# A minibinder against bacterial calpastatin

The target is a bacterial protein annotated as calpastatin, possibly just one domain of it. The site is a largely helical surface that mixes polar and charged side chains with a hydrophobic patch and runs out into a loop.

Target sequence: MAALDRFVEAQSRDYPSVVAELQRGSKRSHWIWYIFPQVAGLGRSETARFYAISTLSEAKAYLAHPLLGARLRECVQLMLCWQPERSAATILGELDAMKLRSSLTLFEAAGGGALFGRAIDGFFEGRRDENTLRIVGLTAPRTK

The starting binder, 76 residues long: SLEREVEGRLAEARKNPYPRPALFMGRRLLSRLAAAEDIDPAVRARLEGEVKEFIRERFGPERLAEVERQVREEQQ

The predicted pose of the binder on its target:
């Protein structure tokens, strides 16, 4: 819980702007690291390391958090509202779309439920981020 | 506050020319208002009315009824 405070603090000032940008289908400010967090070991910048999710257990805690879990799901649902009109790259930019894929993979693995799988299917043709799965010690879900 | 958050998000939804994000936000706001525990009942009723009117005006009464059913299902 204390470790997740960094996300609550980061979002306290700019979450309304995040929602507004997602509602418009175009990210304009810099929030990817704490809105769609990735597992540790993927990003190399100091910002990426600061907001990295250390373990699958922490990802589960993030999903269970009454504020953070609800916000994560809200943002994914807003992204999905743009299917099929806009790709993740159109909404977020190429690099941040890759971060989104990594984040969705992490939270699906953490037991987030069907929402995350639907987003991976819709934006990334069902392709999970293999690096994320390797770091958390899992294999990709079975697909055709 | 929730009141300010709802008013701001509703204003953005009214301006959004894309129907699905706008409709989603309308539904989301009704869900948030229905679940809120620390809100003045008169304020809740006013904000719910404003969001419902937005949905009705833009998407029609049948769509509003569908949204209201979805919100009720979430509260169970």
């Amino acid at each position: 819980m204390a470790a997740l405070d960094r996300f609550v603090e980061a979002q306290s000032r700019d979450y309304p702007s995040v929602v507004a940008e997602l509602q418009r289908g175009s990210k304009r400010s810099h929030w990817i690291w704490y809105i769609f967090p990735q597992v540790a070991g993927l990003g190399r910048s100091e910002t990426a390391r600061f907001y990295a999710i250390s373990t699958l257990s922490e990802a589960k805690a993030y999903l269970a958090h009454p504020l953070l879990g609800a916000r994560l799901r809200e943002c994914v649902q807003l992204m999905l509202c743009w299917q099929p009109e806009r790709s993740a790259a159109t909404i977020l930019g190429e690099l941040d779309a890759m971060k989104l894929r990594s984040s969705l993979t992490l939270f699906e693995a953490a037991g987030g439920g069907a929402l995350f799988g639907r987003a991976i299917d819709g934006f990334f043709e069902g392709r999970r981020d293999e690096n994320t799965l390797r770091i958390v010690g899992l294999t990709a879900p079975r697909t055709k | 506050s929730l009141e300010r958050e709802v008013e701001g998000r509703l204003a953005e939804a009214r301006k959004n020319p894309y129907p699905r994000p706008a409709l989603f936000m309308g539904r989301r706001l009704l869900s948030r208002l229905a679940a809120a525990e620390d809100i003045d009942p008169a304020v809740r009723a006013r904000l719910e009315g404003e969001v419902k009117e937005f949905i009705r005006e833009r998407f029609g009464p049948e769509r509003l009824a569908e949204v209201e059913r979805q919100v009720r299902e979430e509260q169970q």

Every effect described here comes from how a predicted complex is rated, so structures and outcomes alike are computed, not measured.

On the target, one helix presents V19, Q23 and R24, another presents E74, Q77, L78, C81 and W82, and the loop beyond carries Q83 to R86. The binder meets them with helix 1 (R9, E12), a connecting loop (N16, Y18) and helix 2 (R20, P21, F24, M25, R28). Each step makes a mutation in the parent, meaning the best design so far, and is compared with it.

## Helix 1 and the middle of helix 2

Step 1 is A13N, in helix 1, and the prediction is that it stabilizes binding. The binder's alanine only grazes the target's Q23, whereas asparagine forms a hydrogen bond with it. Amide side chains can both donate and accept hydrogen bonds, so asparagine is a natural partner for glutamine, and that pairing probably accounts for the gain. A13N is carried forward.

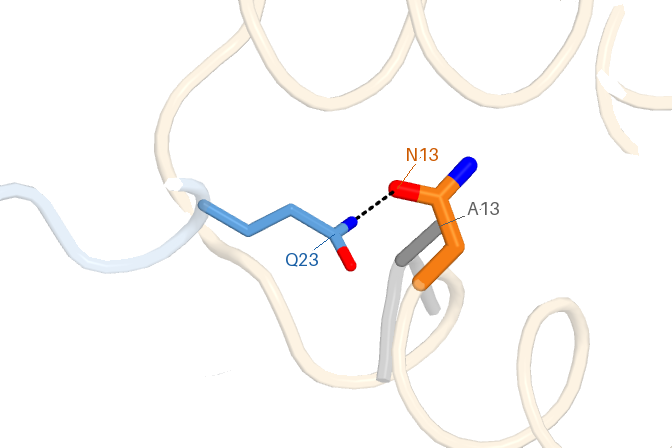
A13N beside the target's Q23, with the old side chain in gray, the new one in orange and the target in blue. Here and below, any dashes link polar atoms that lie close in one sampled model; the text counts only contacts that most of the models share.

Step 2, F24H in helix 2, is predicted to make a much worse binder. In the parent, the phenylalanine lies against the target's Q77, L78 and C81; with histidine, no reliable bound arrangement emerges. Histidine keeps a flat ring, but a smaller and more polar one, which presumably suits this mostly nonpolar surface poorly. The parent stays.

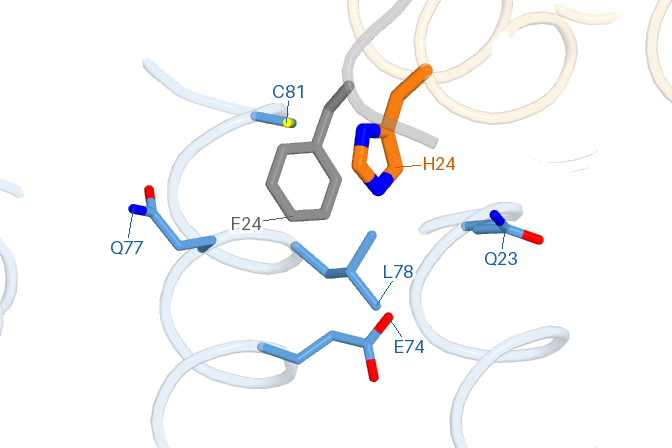
F24H with the target's Q23, E74, Q77, L78 and C81.

Step 3 tries F24I, which is expected to bind far more loosely than the parent. Again the complex cannot be placed with confidence, leaving no new contacts to examine. Isoleucine is thoroughly hydrophobic, so polarity cannot be the whole story here. A short, branched side chain may simply fail to cover the target's Q77, L78 and C81 as the ring does.

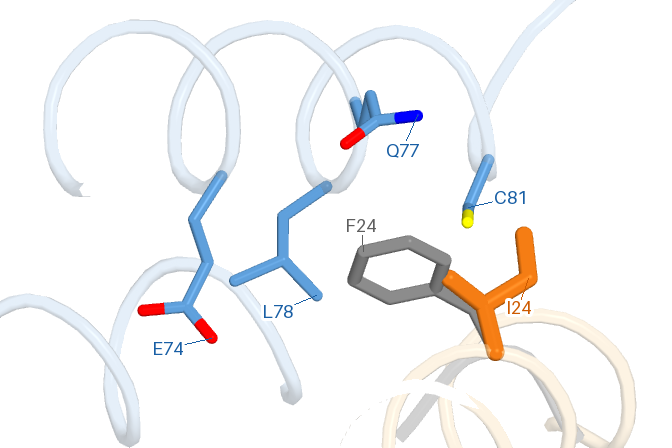
F24I, with the variant laid onto the parent's pose, near the target's E74, Q77, L78 and C81.

With R9N, step 4 returns to helix 1, and the modelled affinity is lower than the parent's. The binder's arginine forms a salt bridge with the target's E74; asparagine gives that up, and its backbone hydrogen-bonds to the target's Q23.

The effects spread along the interface. The binder's Y18 comes to rest on the target's E85 but loses its hydrogen bond to R86, while the binder's R20 loses its bond to the target's C81 backbone and its salt bridge with E85. The charge pair at position 9 may help hold these distant contacts in register.

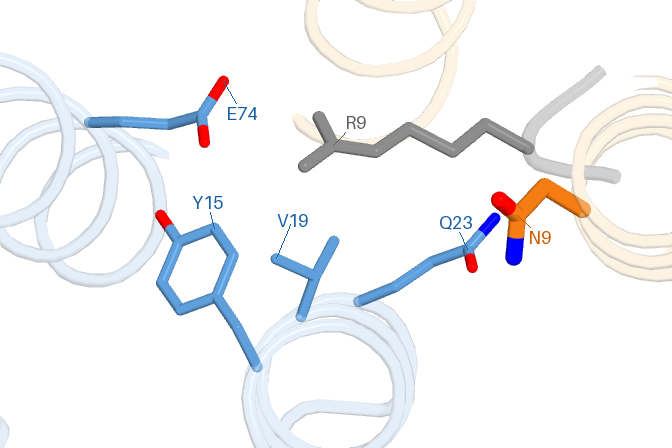
R9N with the target's Y15, V19, Q23 and E74.

Step 5, R9V, is computed to destabilize binding. Valine makes only glancing contact with the target's Q23 and has nothing to offer E74. A polar and a nonpolar replacement both fall short, which points to what they both lack, the reach and positive charge of arginine. R9 stays.

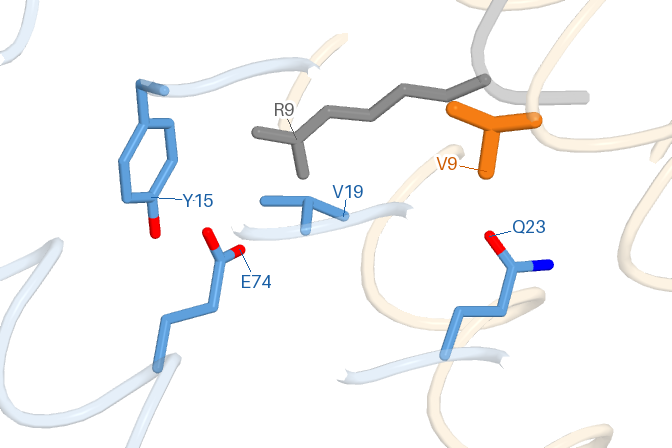
R9V with the target's Y15, V19, Q23 and E74.

## Helix 2 and the loop leading into it

Step 6 is R20K, near the start of helix 2, and it gives a better predicted binder. Like the arginine, lysine leans on the target's C81, hydrogen-bonds to the backbone of Q83 and forms a salt bridge with E85. It lacks the arginine's hydrogen bond to the C81 backbone, so the contacts do not explain the improvement. The slimmer side chain may fit more easily against the target's loop, but that is conjecture. R20K joins A13N in the parent.

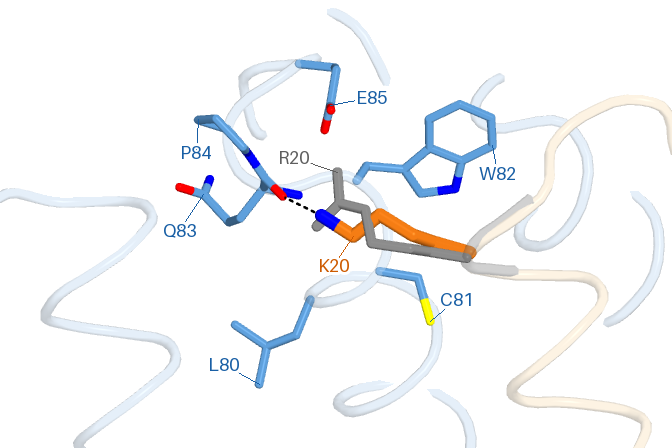
R20K beside the target's residues L80 to E85, including C81 and Q83.

F24M, in step 7, should be far looser than the parent, going by the prediction. The phenylalanine's contacts with the target's Q77, L78 and C81 give way to a complex with no dependable orientation. Methionine is long, nonpolar and flexible enough to adapt to many pockets, so its poor showing suggests that this patch prefers a broad, rigid face.

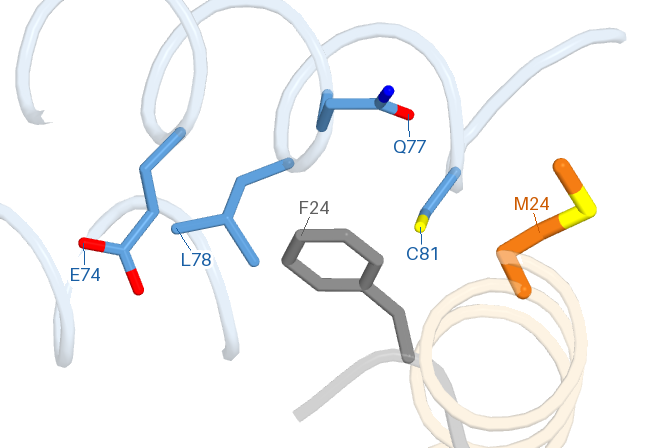
F24M with the target's E74, Q77, L78 and C81.

Step 8 puts Y18I in the binder's loop, and the computed affinity falls a long way. Tyrosine rests against the target's R24 and W82 and hydrogen-bonds to R86, an environment well suited to an aromatic ring with a polar tip. Isoleucine has neither feature. The binder docks differently, with I18 against the target's Q77, which suggests that the tyrosine helps set its orientation.

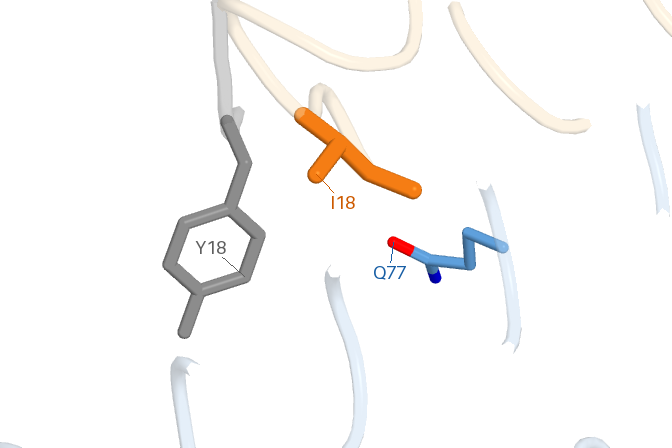
Y18I near the target's Q77, with the parent binder laid onto the new pose.

Step 9, R28E further along helix 2, is predicted to be strongly destabilizing. The binder's R28 forms a salt bridge with the target's E74, the same glutamate that the binder's R9 engages. After the charge reversal, no convincing complex is found. The likely reason is that an attraction has become a repulsion between carboxylates, although this mutation cannot separate the lost bridge from the added negative charge.

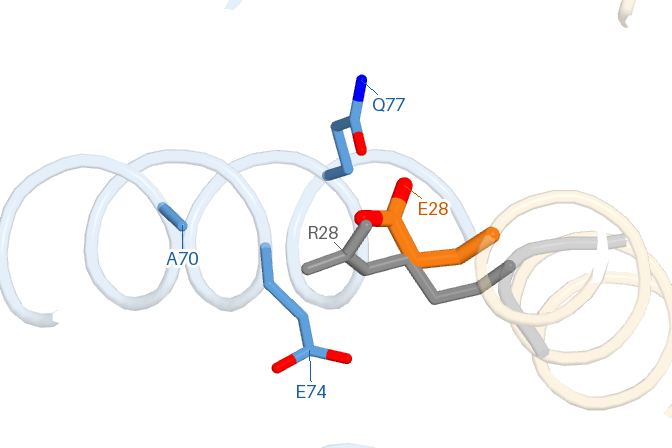
R28E with the target's A70, E74 and Q77.

Step 10 is F24L, a much worse binder in the prediction. Leucine sits comfortably in helices and often stands in for phenylalanine, yet the binder again finds no trustworthy placement. Taken with histidine, isoleucine and methionine, this implies that covering the target's Q77, L78 and C81 takes a side chain that is large, flat and nonpolar all at once.

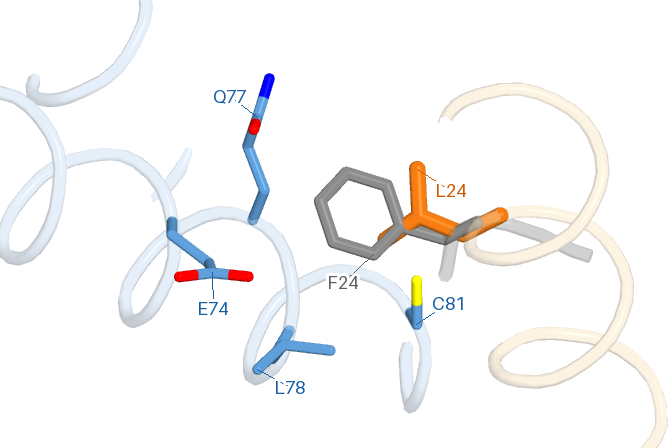
F24L with the target's E74, Q77, L78 and C81.

P21G, in step 11, is expected to loosen binding relative to the parent. The proline, early in helix 2, nestles among the target's Q23, C81 and W82. With glycine the binder takes up another position, and residue 21 merely brushes the target's E74, Q77, L78 and C81. Glycine removes both the ring's nonpolar surface and its restraint on the backbone, and either loss could contribute.

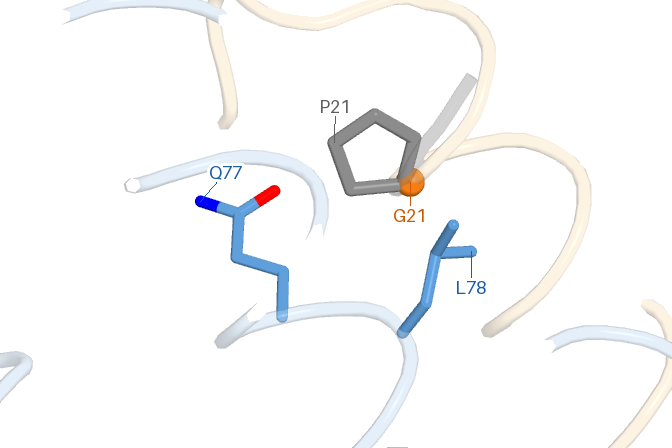
P21G near the target's Q77 and L78, with the parent binder laid onto the new pose.

## Across helix 1, the loop and helix 2

Step 12 revisits R9N, now in a parent carrying R20K, and the predicted affinity is much lower. The salt bridge to the target's E74 goes, and the asparagine hardly reaches Q23. The binder's E12, Y18 and F24 pick up contacts with the target's R24, E85 and E74, respectively. However, the binder's Y18 leaves the target's R24, its P21 leaves Q23, and its K20 loses the bridge to E85. In both backgrounds, then, this mutation disturbs a charge pair at the far end of the site.

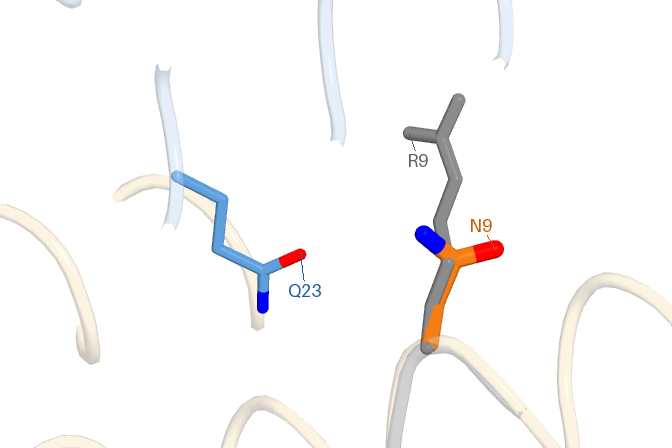
R9N near the target's Q23, with the parent binder laid onto the new pose.

Step 13, Y18P, is modelled as destabilizing. The tyrosine's contacts with the target's R24, W82 and R86 disappear, and the binder settles in a different orientation with the proline only skimming Q77. Proline can stiffen a loop, but it presumably cannot replace the reach of the aromatic side chain.

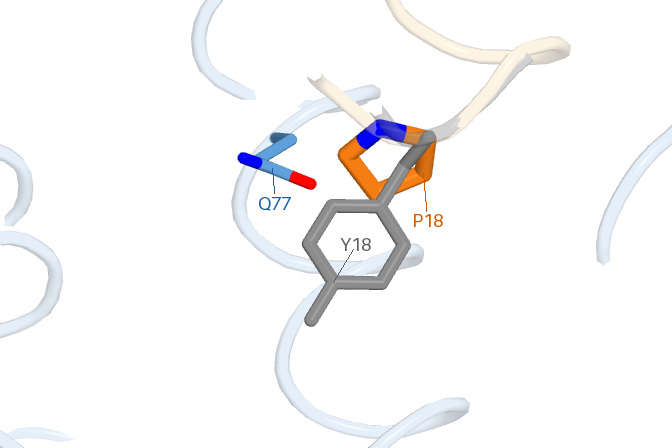
Y18P near the target's Q77, with the parent binder laid onto the new pose.

Step 14 makes M25Y in helix 2, and the result is a worse predicted binder. Methionine lies against the target's Q23 and L78. Tyrosine keeps those contacts and extends to E74, touching it and forming a hydrogen bond, which looks attractive locally.

But the binder's R9 loses its salt bridge to that glutamate, and its N13 loses the hydrogen bond to the target's Q23. The binder's N16 switches from the backbone of Q23 to its side chain, and the binder's Y18 also meets Q23. The bulky ring seems to win its own contacts at the expense of helix 1, so M25 stays.

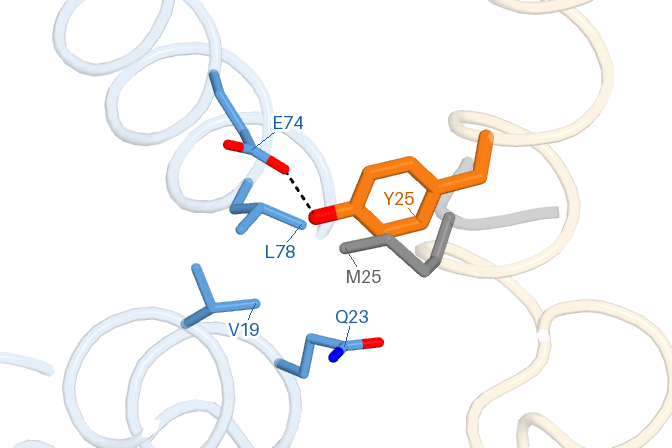
M25Y with the target's V19, Q23, E74 and L78.

Y18V, in step 15, is computed to bind far more loosely than the parent. As with isoleucine, the binder docks another way, and the new side chain sits on the target's Q77 instead of reaching R24, W82 and R86. Every replacement tried here removes ring and hydroxyl together, so their separate contributions remain unknown.

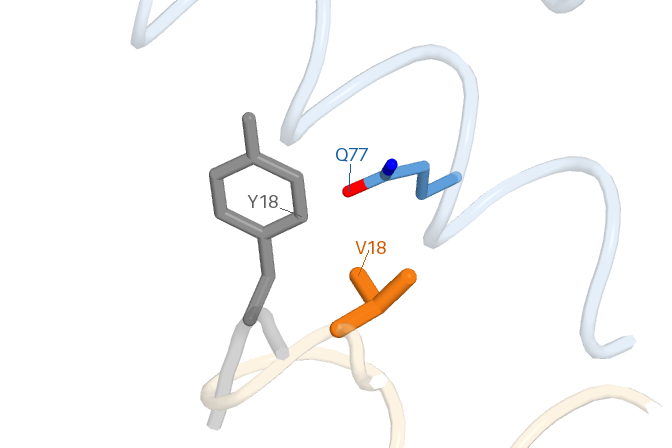
Y18V near the target's Q77, with the parent binder laid onto the new pose.

Step 16 is P21W, and the expected affinity drops far below the parent's. No credible bound arrangement remains. The space between the target's Q23, C81 and W82 accommodates proline but is probably too small for an indole. Since glycine also does poorly, the position seems to need a compact side chain that fills the space, perhaps along with proline's rigidity.

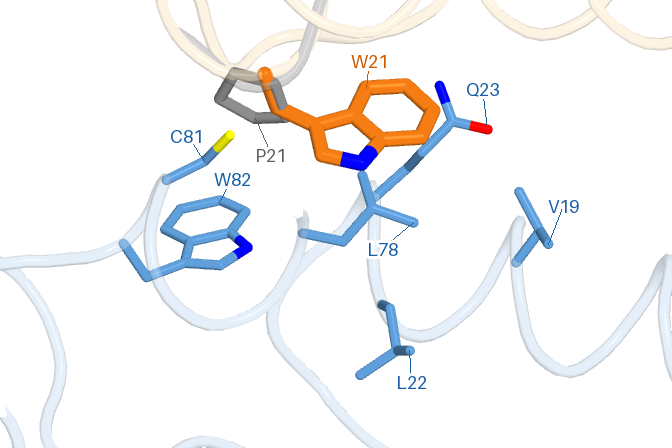
P21W, with the variant laid onto the parent's pose, among the target's V19, L22, Q23, L78, C81 and W82.

Step 17, R9S, destabilizes the predicted complex. Serine trades the salt bridge with the target's E74 for hydrogen bonds to Q23 through its backbone and side chain, and the binder shifts. The binder's E5 now touches the target's P16, and its E12 touches Q23 and R24. Meanwhile the binder's N13 and N16 lose their hydrogen bonds to the target's Q23, and its Y18 leaves R24. Once more, a short neutral residue appears unable to make up for the arginine.

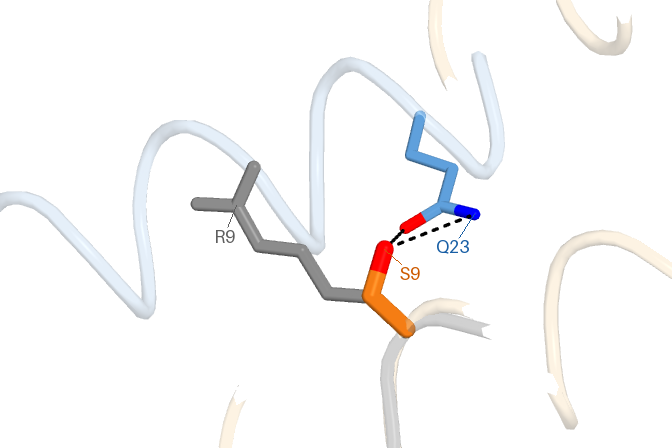
R9S near the target's Q23, with the parent binder laid onto the new pose.

Step 18 is E12F, in helix 1, and it is predicted to make a better binder. The glutamate paired with the target's R24 in the starting design but has no consistent partner in this parent. Phenylalanine lies across the target's A20, Q23 and R24, where a ring can cover the alanine methyl and the nonpolar stems of the longer side chains.

The backbone of the binder's P21 also gains a hydrogen bond to the target's Q23, while the binder's N16 loses its bond to the Q23 backbone. The added buried surface is the likeliest source of the gain, and E12F is kept.

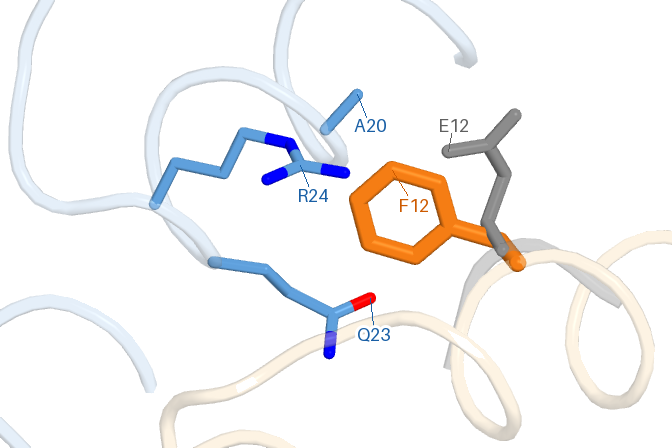
E12F with the target's A20, Q23 and R24.

## The assembled interface

The best design carries E12F, A13N and R20K. Its interface is modelled with confidence, and it is predicted to bind far better than the starting design.

Its sequence: SLEREVEGRLAFNRKNPYPKPALFMGRRLLSRLAAAEDIDPAVRARLEGEVKEFIRERFGPERLAEVERQVREEQQ

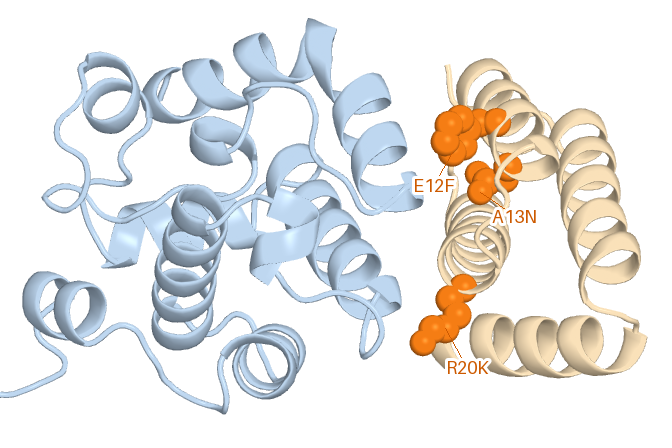
The whole final complex, with the target in pale blue, the binder in pale orange and the side chains that differ from the start as orange spheres.

## What this target wants from a binder

The predictions favor a core of closely fitted rings. The binder's F24 covers the target's Q77, L78 and C81, its P21 sits among Q23, C81 and W82, and its Y18 rests on R24 and W82. Beside them, binder position 25 does better with flexible methionine than with tyrosine against the target's Q23 and L78.

On either side of that core, they favor long, positively charged side chains: the binder's R9 and R28 for the target's E74, and lysine in preference to arginine at binder position 20 for the target's E85. Along helix 1, they favor phenylalanine at 12 to cover the target's A20, Q23 and R24, and asparagine at 13 to hydrogen-bond with Q23.

They argue against histidine or aliphatic side chains at binder position 24, small nonaromatic residues at 18, glycine or great bulk at 21, short neutral residues at 9 and negative charge at 28. They also caution against judging a mutation by its own contacts alone, since a new hydrogen bond on this surface can come with the loss of established ones elsewhere.